A phenylalanine on a helix, flanked by leucine and isoleucine, marked the binding site on the target, a PepSY domain-containing protein from Candidatus Lokiarchaeota. The starting design was a 91-residue minibinder. All structures and binding effects described here were computed, not measured.

Target sequence: MNESLNSLFSRWNELNAQIAQDLGSFDFESIKKIRKEQKQIENSIYDEVLLKAPQDIKQILPEECGEMEMGYEMSKNKFYFVMEAPDQDEEGPMILDAITIDSSGNVELIKDFEPPE

Starting binder sequence: SRSERKREEFREFIESADDITIIFADDDDDDGDYFLVLRIRNGGSVVTAEVRASRRGLVHVFLRIRDANGKVEVRNFFFRKSELLRLLRSR

This is the structural model for those sequences.
């Protein structure tokens, strides 16, 4: 890994703040560029997930992170990839599962994930 | 649950909105995901919502609320794409 997970998490989150700033100034060309960089960071973090996940988690991981949504929980210094739990009734409550990775590379599956504030 | 209460709050906010406009859309076909920005007018308030969707139809909404002092509060909501589309069409 050419860049630490801490650096990737920080940069991903900083880019959210830059999007917010560019929205205030209607700089949509900058927003497109920022989202492209964020996607590259998301892929880099997910490469580490695929590499470091325990085998039982590896078996259920999507090949690409674009099948999931993403976020960073600063208080726990964890990045998360969120997906719908399998076999749900579309009319019922939405149950989320998450794959998390911390700055040390520990990968966990969290069933019935409650997204942070 | 907290997540379900937050989703209901957002539904009510959208249902009561006076005007919802897409002010930016980036639908890069290569990935099959997308990024939108909505401007939502509700009474005297205007807020922005950043909408990101996965290829599997999970939608993440970042709602940024700016107060009179310029301080920004961010709220995060997750929806099925079909849910969000129904909500937007219902108004």

That phenylalanine, F28, formed a hydrophobic patch with target L23 and I31, facing the binder's strands. Target V82, M94 and L96 offered another nonpolar surface, and charged residues bordered both. Each mutant was made from, and compared with, the best design at that point, called the parent sequence.

## Mutant 1: D31->E

Binder D31 lay in a loop with no lasting contact with the target. The mutation was predicted to be tolerated, without gain, and was not kept. Glutamate carried the same charge on a longer side chain but likewise found no steady partner.

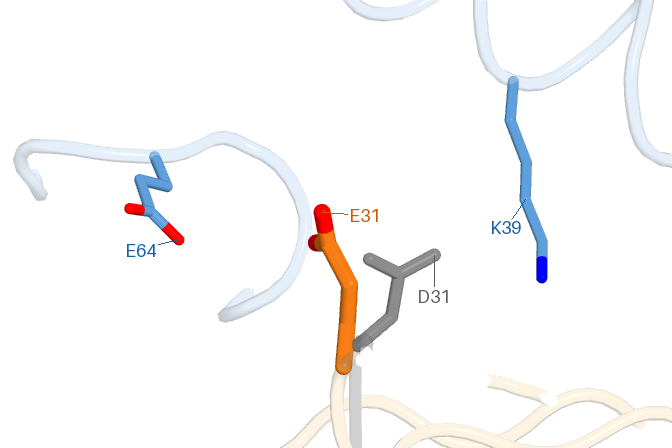
D31->E is shown with the old side chain in gray, the new one in orange, and target K39 and E64 in blue. Here and below, any dashes link polar atoms that lie close in one sampled model; the text follows the consensus of the predictions, so the two can differ.

## Mutant 2: A53->V

In the binder's third strand, A53 only grazed target E69. Computed binding went up, and this mutant became the parent sequence. Valine made similarly marginal contact, while binder R80 gained a hydrogen bond to target Q88. The local contacts did not explain the gain, although a beta-branched residue may have steadied the strand.

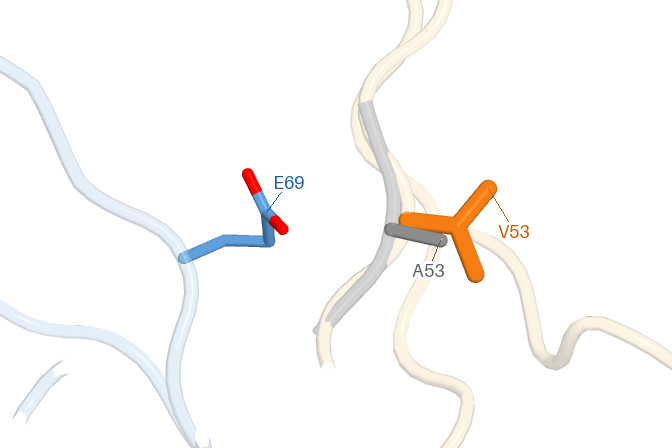
A53->V is shown beside target E69.

## Mutant 3: V37->Y + R56->Y

Binder V37, in the second strand, rested against target L23, and loop residue R56 formed a salt bridge with target E67. The pair was predicted to impair binding and was discarded. Y37 reached target F28 and I31 as well as L23, but binder F24 lost I31 and binder E50 lost L23. Y56 still touched E67, without the charge pairing. Crowding, the lost salt bridge or both could have been responsible.

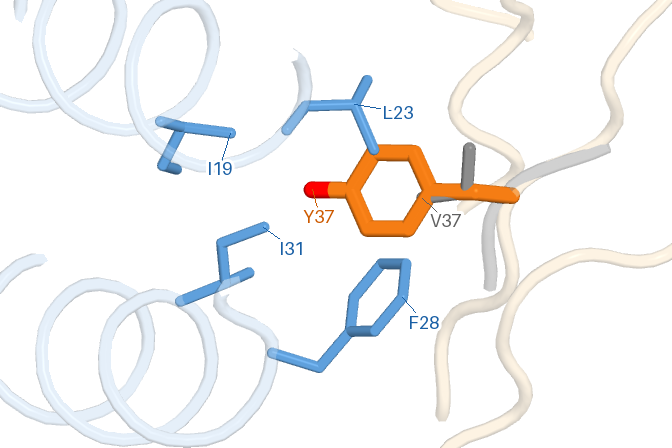
V37->Y is shown with target I19, L23, F28 and I31.

## Mutant 4: E4->Q

E4, in the binder's first helix, brushed target P93. Computed binding stayed about level, so the parent sequence stood. Glutamine made no persistent contact, suggesting that the charge here contributed little.

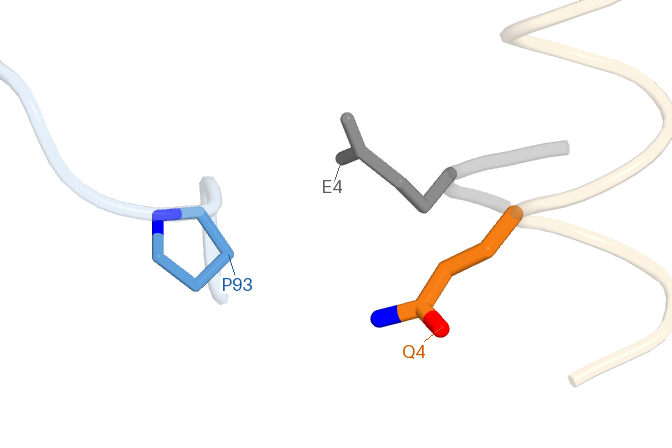
E4->Q is shown near target P93.

## Mutant 5: R2->W + R52->W

Binder R2, in the first helix, lightly touched target E114 and E117. R52, in the third strand, hydrogen-bonded to target N16 and lay against the like-charged target R35. The predicted effect was negative, and neither mutation was kept.

W2 settled against target L96, E114 and P115, while W52 stayed on R35 but gave up the hydrogen bond. Binder S3, D26 and F35 also lost contacts. The bulky rings may have disturbed the surrounding fit, though their separate effects were unknown.

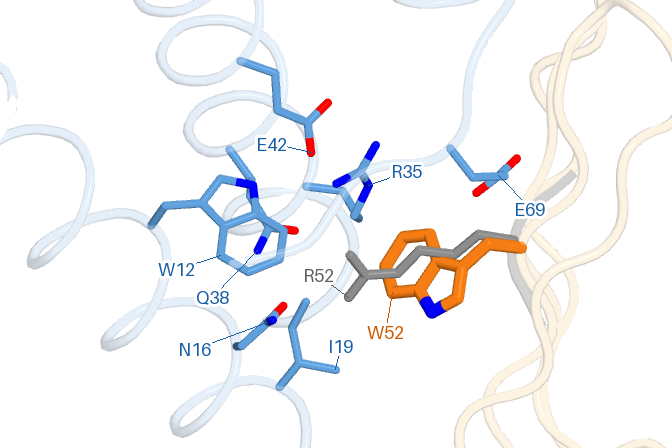
R52->W is shown among target residues including N16, R35 and E69.

## Mutant 6: E50->M

E50, in the binder's third strand, leaned on target L23. The mutation was predicted to be strongly advantageous and entered the parent sequence. Methionine contacted target I19 as well as L23, and binder I23 gained contact with target F26 and F28. Replacing a carboxylate with a flexible nonpolar chain probably spared the cost of burying charge against a hydrophobic patch. This apparently outweighed hydrogen bonds lost by binder R52 and S54.

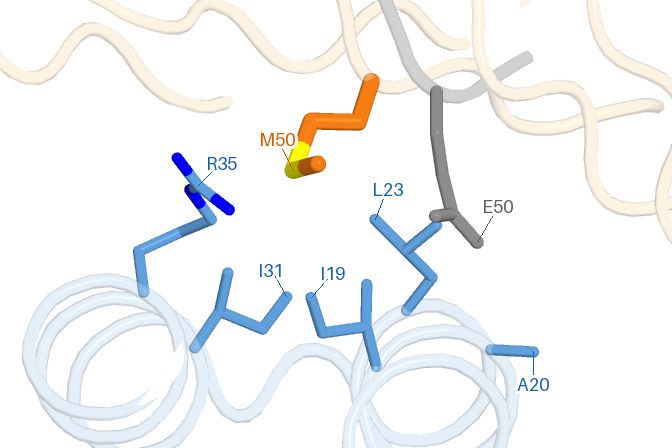
E50->M is shown with target I19, A20, L23, I31 and R35.

## Mutant 7: F62->L + R64->H

Both positions lay in the binder's fourth strand. F62 covered target N16, I19, A20 and L23, while R64 touched target L23 and G24 and hydrogen-bonded to the A20 backbone. Together the mutations were predicted to improve binding, and both were carried forward.

L62 retained A20 and L23, and H64 retained L23 and G24. Salt bridges appeared from binder K6 to target E117 and from binder D28 to target K36. Smaller side chains may have let the binder sit better, but neither mutation could be credited alone.

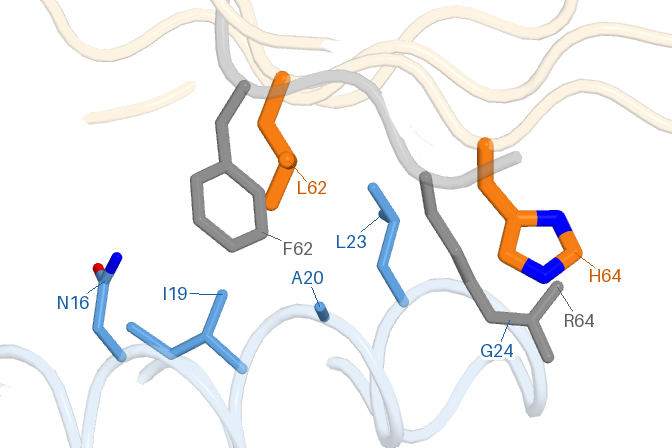
F62->L + R64->H is shown with target N16, I19, A20, L23 and G24.

## Mutant 8: E4->Q

In the new parent sequence, the binder's helical E4 sat more firmly against target P93. Glutamine was again predicted to be tolerated and was not adopted. It only skimmed P93, so that contact seemed dispensable.

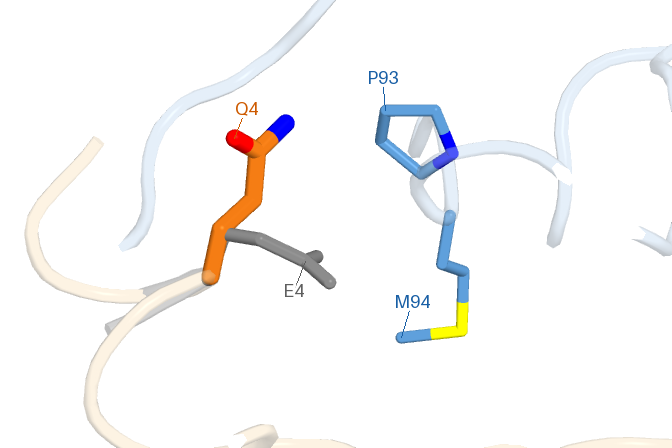
E4->Q is shown beside target P93 and M94.

## Mutant 9: S3->R + H64->V

Binder S3, in the first helix, hydrogen-bonded to target E114, and H64, in the fourth strand, lay over target L23 and G24. Computed binding went down sharply, and the parent sequence was retained.

R3 formed salt bridges with target D112 and E114 and hydrogen bonds to the target backbone. V64 touched A20 and L23 but left G24, and binder D28 lost its bridge to target K36. Poorer coverage of the target helix or the bulk of arginine may have outweighed the new polar contacts.

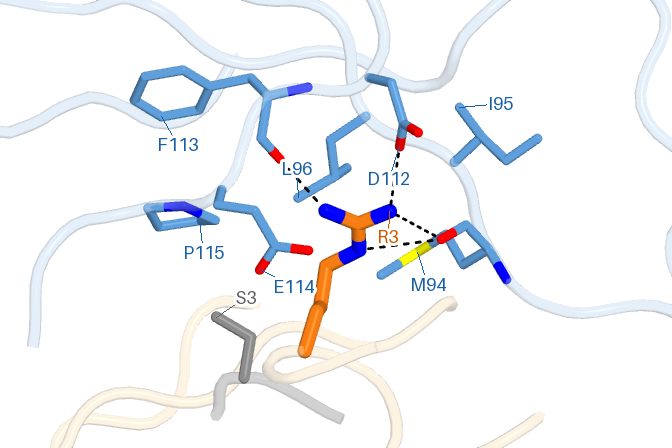
S3->R is shown among target residues including M94, D112, F113 and E114.

## Mutant 10: N76->T

N76, in the binder's fifth strand, made glancing contact with target E117. The predicted effect was neutral, and the mutation was left behind. Threonine had no steady partner, consistent with a peripheral position, although binder L62 lost contact with target L23.

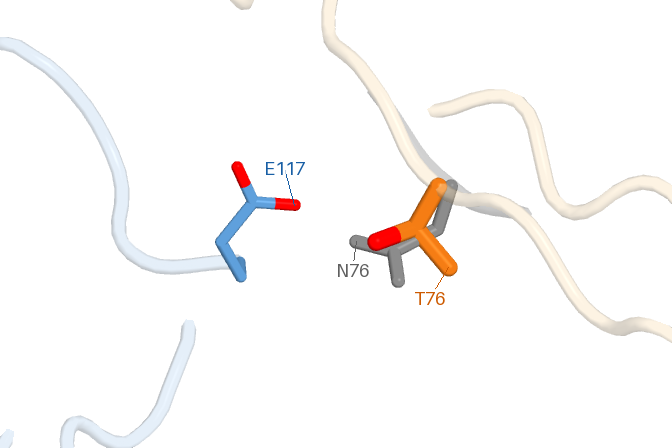
N76->T is shown near target E117.

## Mutant 11: R7->N

R7, in the binder's first helix, lay along target M94. Computed binding hardly moved, leaving the parent sequence in place. The shorter asparagine scarcely reached M94, while binder R2 gained a hydrogen bond to the backbone of target P115. The original contact was probably minor, or its loss was offset.

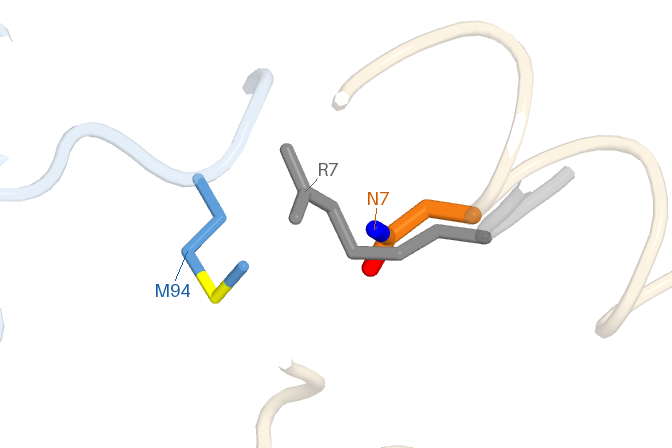
R7->N is shown beside target M94.

## Mutant 12: V37->F

V37, in the binder's second strand, now touched target L23 and F28. Phenylalanine was predicted to be severely damaging and was rejected. The ring added target I31, but binder I23 lost target F26 and binder F24 lost target F28. As with the earlier tyrosine, an aromatic residue seemed to gain contact by displacing its neighbours. Here the effect could be assigned to position 37 alone.

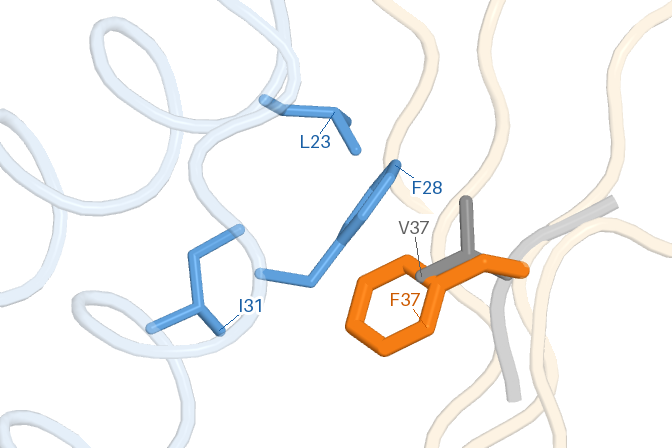
V37->F is shown with target L23, F28 and I31.

## Mutant 13: D29->N

Binder loop residue D29 formed a salt bridge with target K39. Removing its charge was predicted to be tolerated, and the parent sequence stayed. Asparagine kept only faint contact with K39. The bridge was probably worth little, as is common where water competes for charged groups.

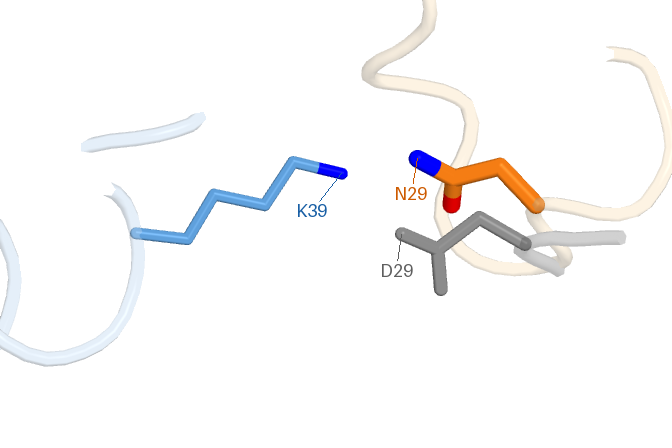
D29->N is shown beside target K39.

## Mutant 14: S1->K

At the binder's amino terminus, S1 just reached target E114. Computed binding was essentially unchanged, so lysine was not kept. It lay against E114 and formed a salt bridge with target D112, while binder D28 lost its bridge to target K36. These changes may have cancelled.

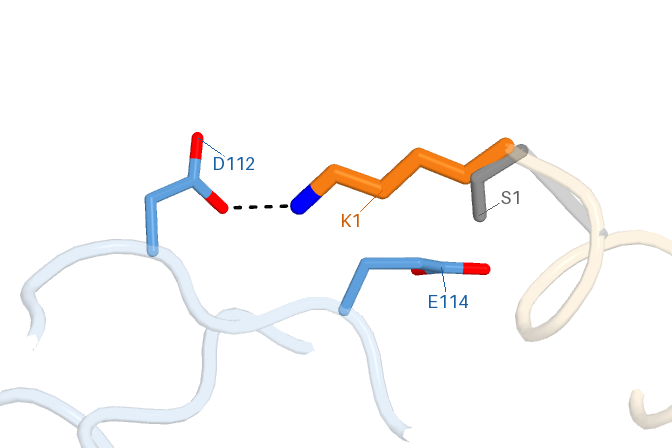
S1->K is shown with target D112 and E114.

## Mutant 15: F79->Y

F79, in the binder's fifth strand, had marginal contact with target M94. The predicted effect was negligible, and phenylalanine remained. Tyrosine engaged M94 no more closely, suggesting that its hydroxyl offered the interface little.

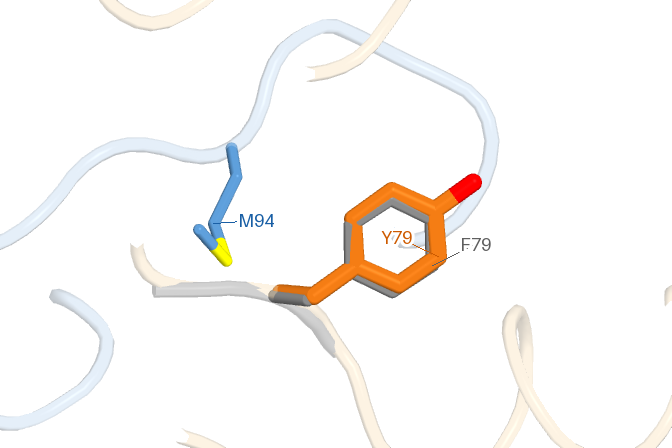
F79->Y is shown near target M94.

## Mutant 16: S54->N

Binder loop residue S54 nestled against target M68 and E69, with a backbone hydrogen bond to E69. Asparagine was predicted to be tolerated but was not carried forward. It hydrogen-bonded to E69 and the M68 backbone, while binder R52 and R55 lost bonds to the target backbone. The exchange appeared roughly even.

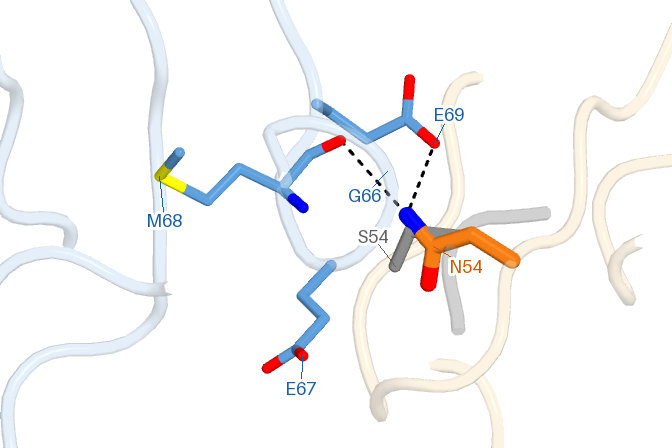
S54->N is shown with target G66, E67, M68 and E69.

## Mutant 17: V53->H + H64->Y

Binder V53, in the third strand, grazed target E69, and H64, in the fourth, covered target L23 and G24. The combination was predicted to impair binding and was dropped. H53 remained marginal, whereas Y64 contacted target I19, A20 and L23 and left G24. Binder K6 and D28 lost their salt bridges. The loss of G24 echoed the V64 mutant, but removing the favorable V53 could equally have explained the decline.

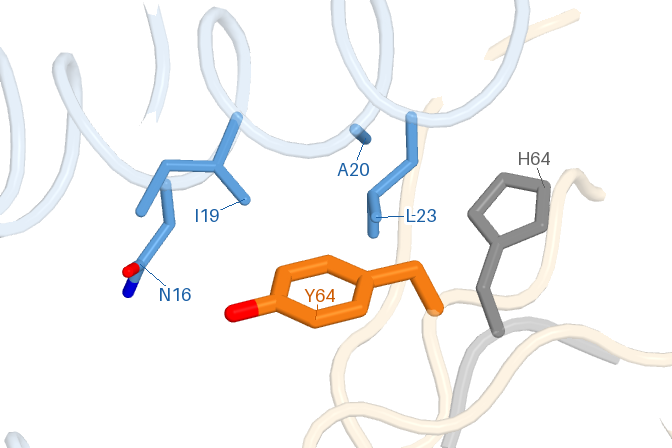
H64->Y is shown with target N16, I19, A20 and L23, with the old binder superimposed on the new pose.

## Mutant 18: R56->K + F78->Y

Binder loop residue R56 paired with target E67, and F78, in the fifth strand, sat among target E69, Y80, V82, L96 and P115. Computed binding held about steady, and neither mutation was adopted. Lysine preserved the salt bridge, while tyrosine kept the ring's contacts and added a hydrogen bond to the backbone of target M70. Conserving the charge and the ring apparently sufficed.

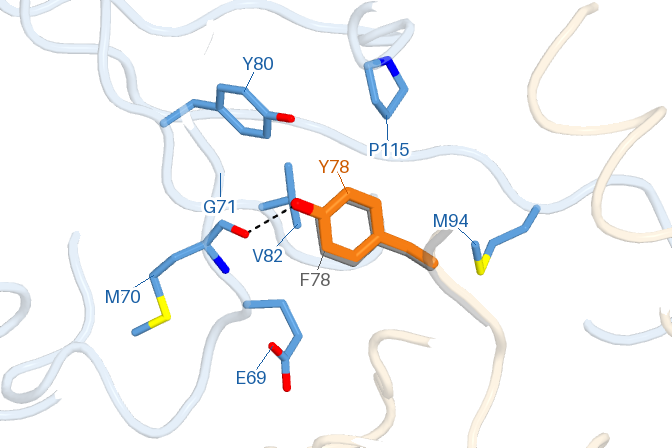
F78->Y is shown among target residues including E69, M70, Y80, V82 and P115.

## What the predictions favored

The best design was mutant 7, carrying E50->M + A53->V + F62->L + R64->H. Its predicted binding was far better than that of the starting design, and its interface was modelled with confidence.

Final binder sequence: SRSERKREEFREFIESADDITIIFADDDDDDGDYFLVLRIRNGGSVVTAMVRVSRRGLVHVLLHIRDANGKVEVRNFFFRKSELLRLLRSR

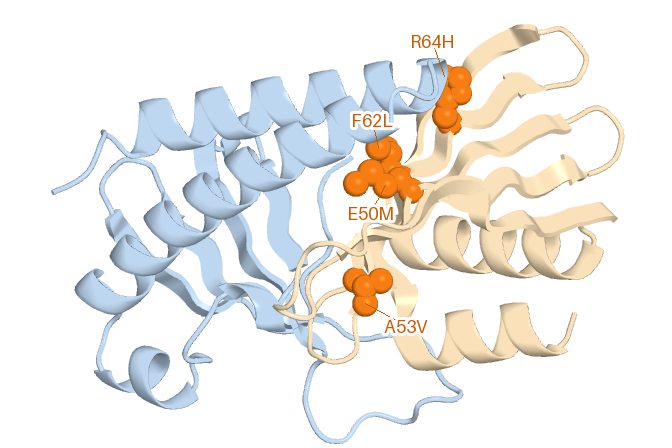
The final complex is shown with the target in pale blue, the binder in pale orange, and side chains that differ from the start as orange spheres.

The predictions chiefly favored nonpolar side chains of moderate size against target I19, L23, F28 and I31. Methionine at binder position 50 gave the largest predicted gain, and position 37 suited a compact valine. Leucine at 62 and histidine at 64 were favored as a pair, and valine at 53 helped despite little direct contact.

On the other nonpolar surface, binder L58 and F78 covered target V82 and L96. Around it, binder R55, R56 and R80 paired with target E64, E67 and E84, respectively. Lysine at 56 and tyrosine at 78 were tolerated together, while the roles of positions 55, 58 and 80 rested on modelled contacts alone. The substitutions tried at binder positions 1, 4, 7, 29, 31, 54, 76 and 79 made little difference.

The predictions argued most clearly against glutamate at binder position 50 and an aromatic ring at 37. They also disfavored tryptophans at 2 and 52 together, and both combinations that replaced H64. Overall, they favored side chains that fitted the hydrophobic patch while leaving room for their neighbours.